Designing an antibody Fv against an OsmC family peroxiredoxin

The target is an OsmC family peroxiredoxin from Synechococcaceae: MSERTFRFRLRSSHRPPERNTTDLVVEFLSDSGLWEPQQLSLTMPGFRIYLISLLLCQHFYLVANAREKAIPLQEVQADFNVTTSSDWIIASVEGNFGIRLDPGAAPSEDAIAYMQERMKLCPISRNLPETVAKSISLNNLG

The starting Fv, with each chain numbered sequentially: VH: EVKLQESGPSLVKPSQTLSLTCSVTGDSVTNIALSWIRQFPGNRLEYMGFVTSEIGPRYNPSLKSRISITRDTSKNQYYLDLNSVTTEDTAVYYCANLSLSYWGQGTTVTVSS VL: DIELTQSPATLSVTPGNSVSISCRASQSVSDEDGVNYLFWYQQKSHESPRLLIKYASTLVSGIPSRFSGSGSGTDFTLSINSVETEDLAVYFCQQDRSSPETFGGGTKLEIK

This is the structural model for those sequences.
Amino acid sequence: MSERTFRFRLRSSHRPPERNTTDLVVEFLSDSGLWEPQQLSLTMPGFRIYLISLLLCQHFYLVANAREKAIPLQEVQADFNVTTSSDWIIASVEGNFGIRLDPGAAPSEDAIAYMQERMKLCPISRNLPETVAKSISLNNLG
Amino acid sequence: EVKLQESGPSLVKPSQTLSLTCSVTGDSVTNIALSWIRQFPGNRLEYMGFVTSEIGPRYNPSLKSRISITRDTSKNQYYLDLNSVTTEDTAVYYCANLSLSYWGQGTTVTVSS
Amino acid sequence: DIELTQSPATLSVTPGNSVSISCRASQSVSDEDGVNYLFWYQQKSHESPRLLIKYASTLVSGIPSRFSGSGSGTDFTLSINSVETEDLAVYFCQQDRSSPETFGGGTKLEIK
């Protein structure tokens, strides 16, 4: 087995008028197959902090840009998958985000595309080497 | 390929409501996040407002009491209404997508007695 | 509102020479992570604006490589290397950092 996999999932809530992030939870899939809630601390493995910060960076850009364009974001869910070589070199980063808007609202494809483009601007994603396969998808949860 | 086309009256009298249409072809208006922009004589551009979902247009505060952006999905059109116009509202009016990466051709509106 | 001031108002240049157009913002159009929400547009006579540069320095697909952008914070530059006759236009900067979105006053490029 030459590849390592790190899996996270995220959920958050957003409420008018400001749509700030609340009820934010990040979970990591442990070696035992259990999803463990994460709390950032100075005693965590640095690589774990790095990967969580990458996920949170993408999430922040989603929320901030949705708010700037008055997209009535209610909920975010995400699956975040990172693979590395056996030498711990990041090979791929895949962020699969889902959003739910206020009842009666449906995001246009343009609004989805706008948020996806803005999420890629996050500085942690931009600082990944060009050799890293990067993807961010954004879907309407309905 | 999505195309945007503005239409409406070329002449409006002061104090009336300016009503413009942005017709969308190549996609549904429900898939388009739309912006309205105007360009005054002398080239100055002003971002008027946008719509990203059915619930919430956002308007430039300078226009908020006078502007309304709406749409009709059955006609595949967006609309701009600007109330109580003055000669200072004389401009070319454009519709564009949210990121301003594609624009309509623009329609010229003159406000004059 | 963030005010954008472009300079010069008019440029006249011989084809093949290079030009630079300045855009200065009244307050930073960068976020805390250094992303620049500054865009450049070209508008030819009787046409709608055309997006050239996104996020200060990212060239839009299909735009000739002689166009480039640079800058951060409050000071930005559009550069046209080896100007061609088809570049006759008015050029605008635009910010999308803070509502309302605003545009610079434009720079008219004349070709001699």

All structures and outcomes here are computed, not measured, and real binding may differ.

The first step changes heavy Phe50 to Trp, and the variant is predicted to bind about as tightly as the parent sequence. Either ring lies against target Lys69, so the larger one seems to add nothing. Phe stays.

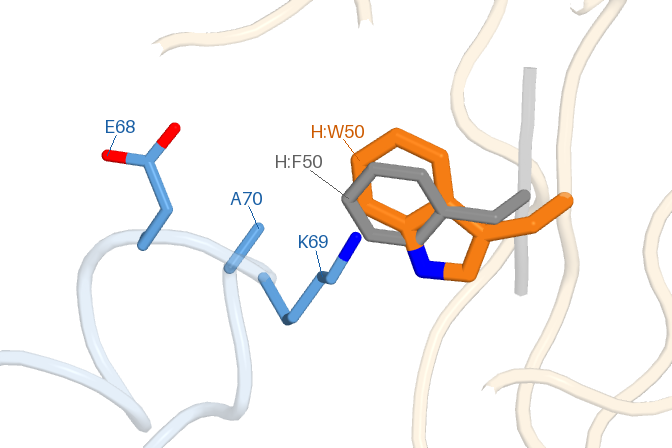
Heavy Phe50 to Trp beside target Glu68, Lys69 and Ala70, with the old side chain gray, the new one orange and target residues blue. In every panel, a dashed line is a polar contact in that particular model; the text follows the consensus of the predictions, so the two can differ.

If heavy Leu98 to Phe and light Asp31 to Gly are applied together, predicted binding falls sharply. In the parent sequence, Leu98 rests against target Lys69 and Tyr114, and Asp31 hydrogen bonds to target Tyr61. The variant cannot be placed reliably on the target, and either substitution could be responsible.

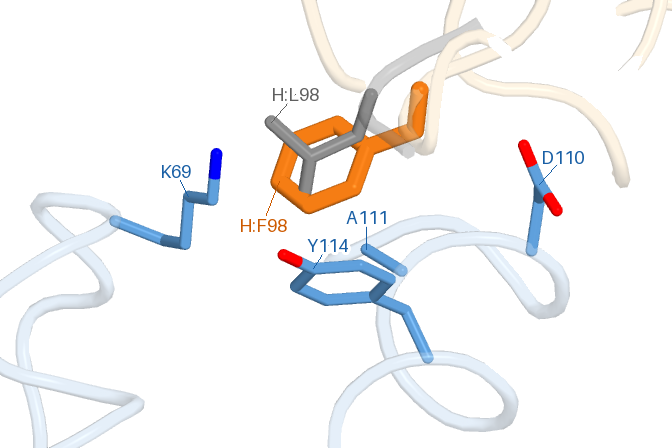
Heavy Leu98 to Phe, with target Lys69, Asp110, Ala111 and Tyr114.

With heavy Ser53 to Met and heavy Asn97 to Arg, binding is expected to be better. Both old residues only graze the target. Met53 now lays its nonpolar side chain against target Ile71 and Pro72, while Arg97 forms a salt bridge with target Asp110. The backbone of heavy Thr52 also gains a hydrogen bond to target Ser108. Either substitution could supply the gain, and both enter the parent sequence.

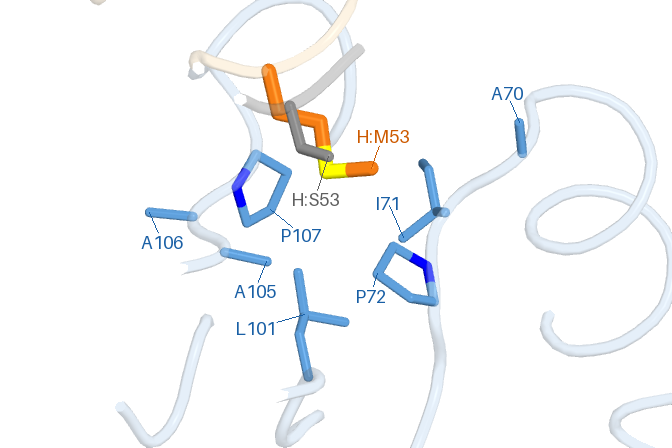
Heavy Ser53 to Met, with target residues including Ile71, Pro72 and Ala106.

After heavy Ala33 to Tyr, the binder shows a large loss in predicted affinity. Tyr keeps the backbone hydrogen bond to target Asp110 and adds contact with target Ile71 and Ala111. However, heavy Asn31 and Thr52 lose backbone hydrogen bonds to target Glu109 and Ser108, respectively. The bulky ring probably pushes these loops out of register, and Ala is retained.

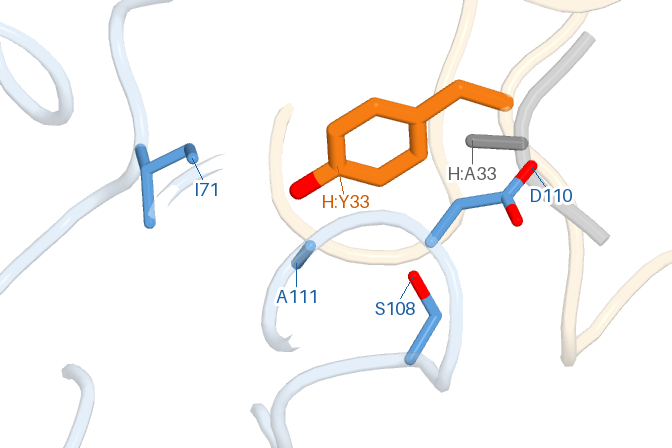
Heavy Ala33 to Tyr, with target Ile71, Ser108, Asp110 and Ala111.

Modelled affinity after light Tyr55 to Arg is greatly reduced. This CDR-L2 tyrosine hydrogen bonds to target Arg118 and lies against both it and Leu121. Arg keeps only the leucine contact, and neighboring light Lys54 loses its salt bridge to target Glu117. A positive charge is probably unwelcome beside target Arg118, so Tyr stays.

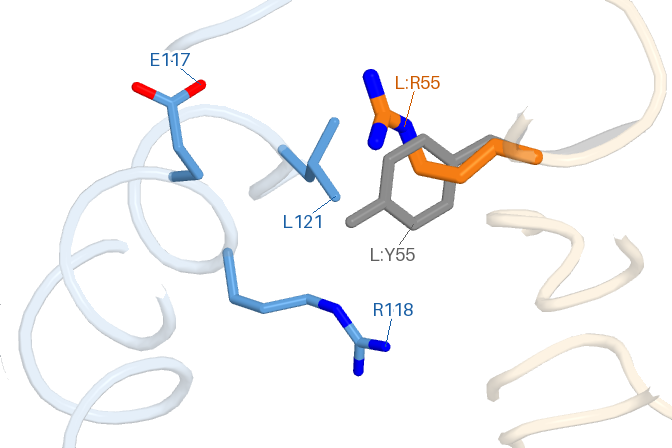
Light Tyr55 to Arg, with target Glu117, Arg118 and Leu121.

Next comes light Asp96 to Ser, which is computed to bind as tightly as the parent sequence. Asp forms salt bridges with target Lys69 and Arg118 and a hydrogen bond with Tyr114, but sits near the like charge of target Glu68. Ser simply hydrogen bonds to Arg118. Relief from that repulsion may help offset the lost bonds. The parent sequence keeps Asp.

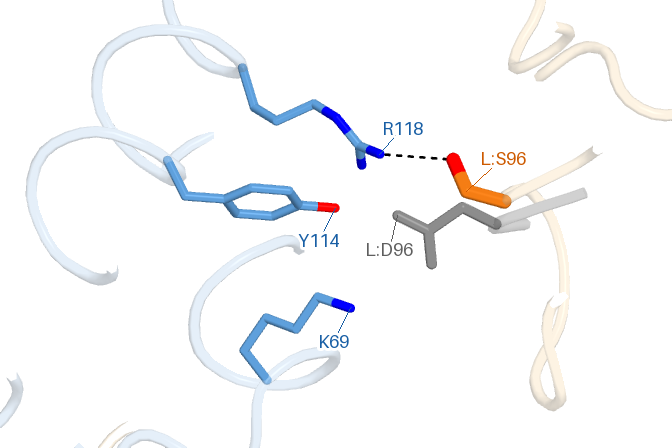
Light Asp96 to Ser, with target Lys69, Tyr114 and Arg118.

The heavy Leu98 to Gln variant is predicted to bind far less tightly. Leu, in CDR-H3, sits against target Tyr114, whereas Gln yields no dependable model of the complex. A polar amide is plausibly a poor replacement for a well-fitting hydrocarbon side chain, and it is discarded.

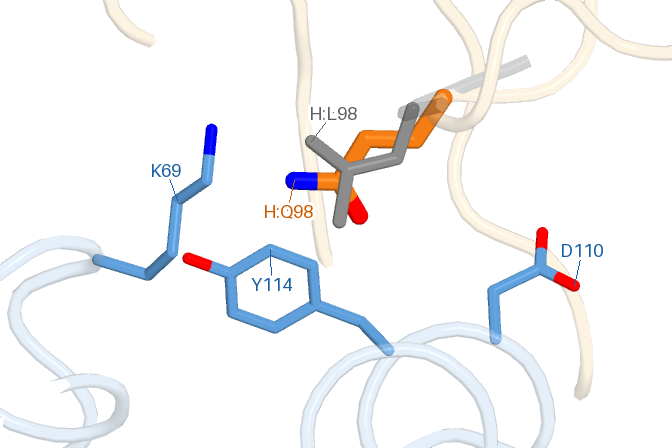
Heavy Leu98 to Gln, with target Lys69, Asp110 and Tyr114.

If heavy Thr52 to Leu is applied, predicted binding stays flat. Leu adds contact with target Lys69, Ile71 and Ala111 and retains a hydrogen bond to target Ser108, but loses the backbone-to-backbone bond that Thr makes there. The trade appears even, and Thr remains.

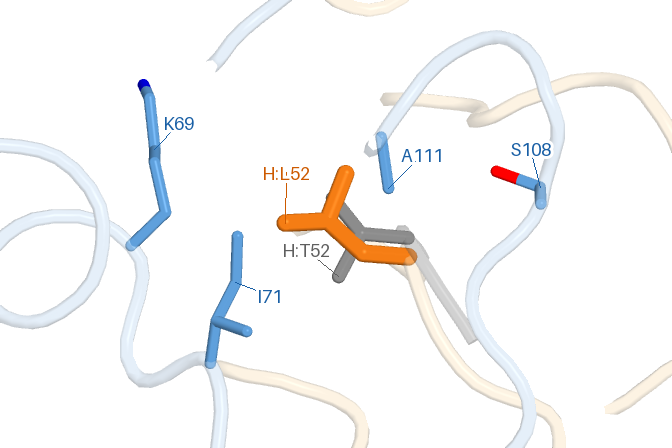
Heavy Thr52 to Leu, with target Lys69, Ile71, Ser108 and Ala111.

With heavy Ile32 to His, binding is expected to be much poorer. Ile only brushes target Ser108 and Asp110, yet the variant has no reliable bound arrangement. Such light contacts do not explain the loss; perhaps Ile supports the shape of CDR-H1. It stays.

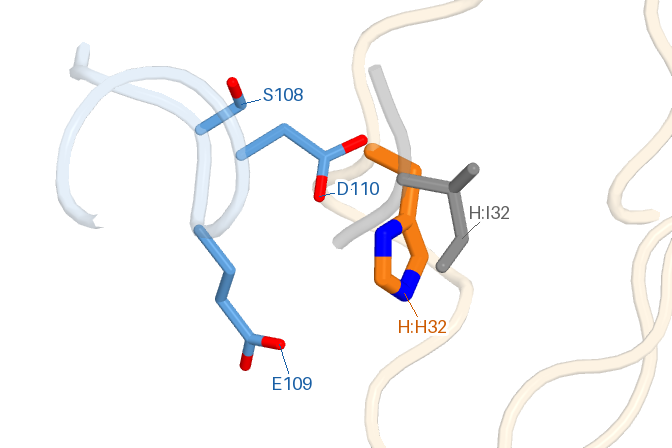
Heavy Ile32 to His, with target Ser108, Glu109 and Asp110.

After heavy Ile32 to Leu and light Tyr37 to Arg, predicted affinity falls far below that of the parent sequence. The complex is too uncertain to read new contacts. Replacing Tyr37 removes a ring that lies against target Arg118 and may bring like charges together, but the change at heavy 32 could also matter. Neither is kept.

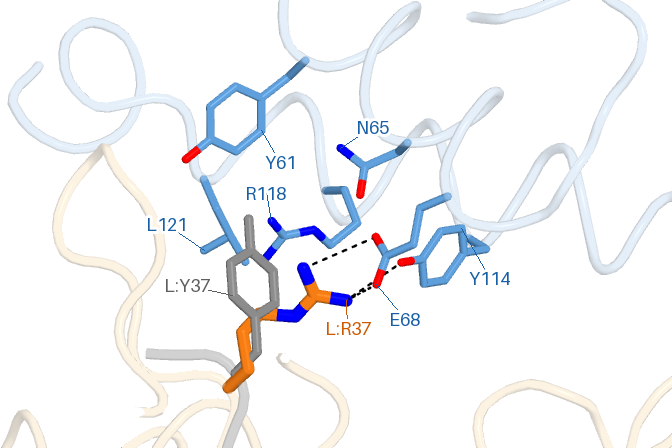
Light Tyr37 to Arg, with target residues including Tyr61, Tyr114 and Arg118.

Computed affinity after heavy Leu98 to Tyr is reduced. The ring keeps contact with target Tyr114 and reaches Lys69, but heavy Phe50 loses its own contact with that lysine. Heavy Asn31 and Thr52 also lose backbone hydrogen bonds, despite new contacts from heavy Glu54. Taken with the Gln result, this suggests that the site prefers a nonpolar side chain of moderate size. Leu stays.

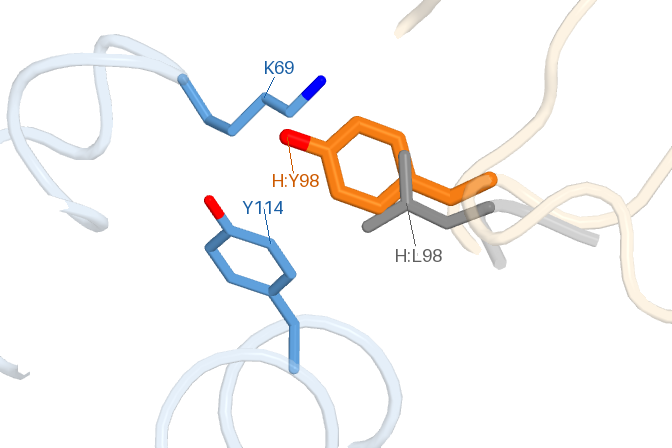
Heavy Leu98 to Tyr, with target Lys69 and Tyr114.

The next step pairs heavy Asn31 to Gln with heavy Arg97 to Gln, giving a much looser predicted binder. In the parent sequence, Asn31 bonds through its backbone to target Glu109 and Asp110, and Arg97 pairs with the charge of Asp110. The variant's placement is uncertain. Neutral Gln cannot form that salt bridge, but the two effects cannot be separated, and both substitutions are dropped.

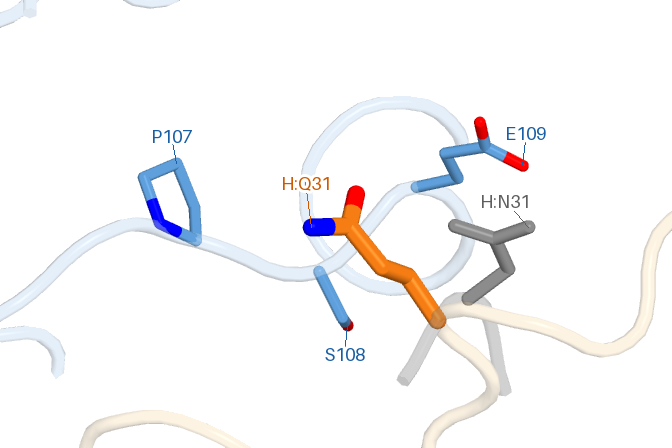
Heavy Asn31 to Gln, with target Pro107, Ser108 and Glu109.

The variant with heavy Arg97 to Gly and light Tyr37 to Asn is predicted to bind far more weakly. It gives up both the charge facing target Asp110 and the ring against target Arg118, and no trustworthy complex emerges. Either loss could be to blame, and the parent sequence is unchanged.

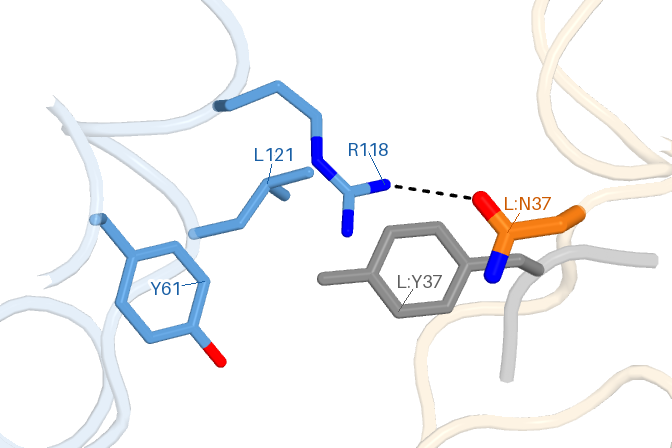
Light Tyr37 to Asn, with target Tyr61, Arg118 and Leu121.

If heavy Pro57 to Lys is applied, predicted binding goes up. Pro makes no consistent target contact, and Lys merely grazes target Ala70, so direct contact does not explain the gain. Nearby, heavy Phe50 now meets target Ala70 and heavy Arg58 hydrogen bonds to the backbone of target Arg67, although heavy Thr52 loses its backbone-to-backbone bond with target Ser108. Light Tyr55 gains a hydrogen bond to target Glu117. Removing proline may let CDR-H2 settle differently, and Lys is kept.

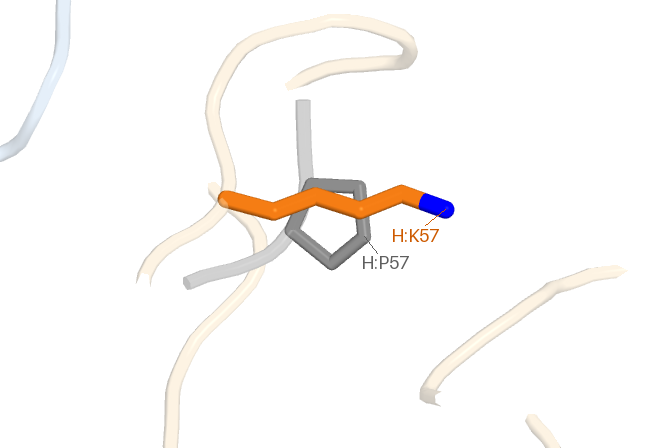
Heavy Pro57 to Lys, with no target residue close enough to be drawn.

The best design carries heavy Ser53 to Met, Pro57 to Lys and Asn97 to Arg. It is predicted to bind far better than the start, with a confidently modelled interface.

Its sequence is: VH: EVKLQESGPSLVKPSQTLSLTCSVTGDSVTNIALSWIRQFPGNRLEYMGFVTMEIGKRYNPSLKSRISITRDTSKNQYYLDLNSVTTEDTAVYYCARLSLSYWGQGTTVTVSS VL: DIELTQSPATLSVTPGNSVSISCRASQSVSDEDGVNYLFWYQQKSHESPRLLIKYASTLVSGIPSRFSGSGSGTDFTLSINSVETEDLAVYFCQQDRSSPETFGGGTKLEIK

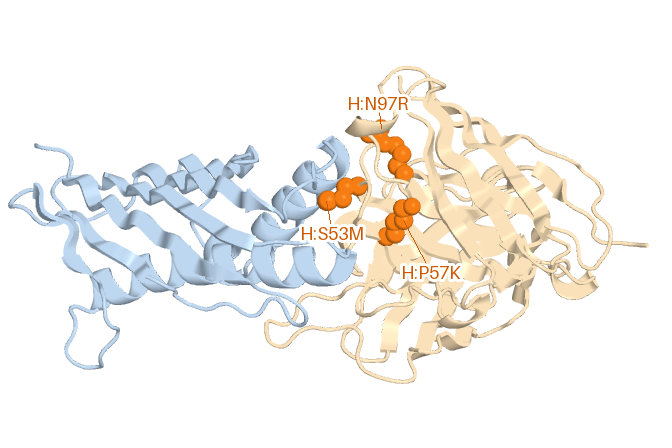
The whole final complex, with the target pale blue, the binder pale orange and side chains that differ from the start as orange spheres.

For the heavy chain, the predictions favor nonpolar Met53 against target Ile71 and Pro72 together with positive Arg97 at target Asp110. They favor a small residue at 33, preserving backbone bonds around target Ser108 to Asp110, along with Ile at 32, Leu at 98 against target Lys69 and Tyr114, and Lys over Pro at 57.

On the light chain, they favor Tyr55 against target Glu117, Arg118 and Leu121. Tyr37 beside target Arg118 and Asp31 at target Tyr61 are prudent to keep, though neither was tested alone. Heavy 50 tolerates Trp, heavy 52 Leu and light 96 Ser, without predicted gain. The changes to avoid are bulk at heavy 33, His at heavy 32, polar or aromatic replacements at heavy 98, and a positive charge at light 55.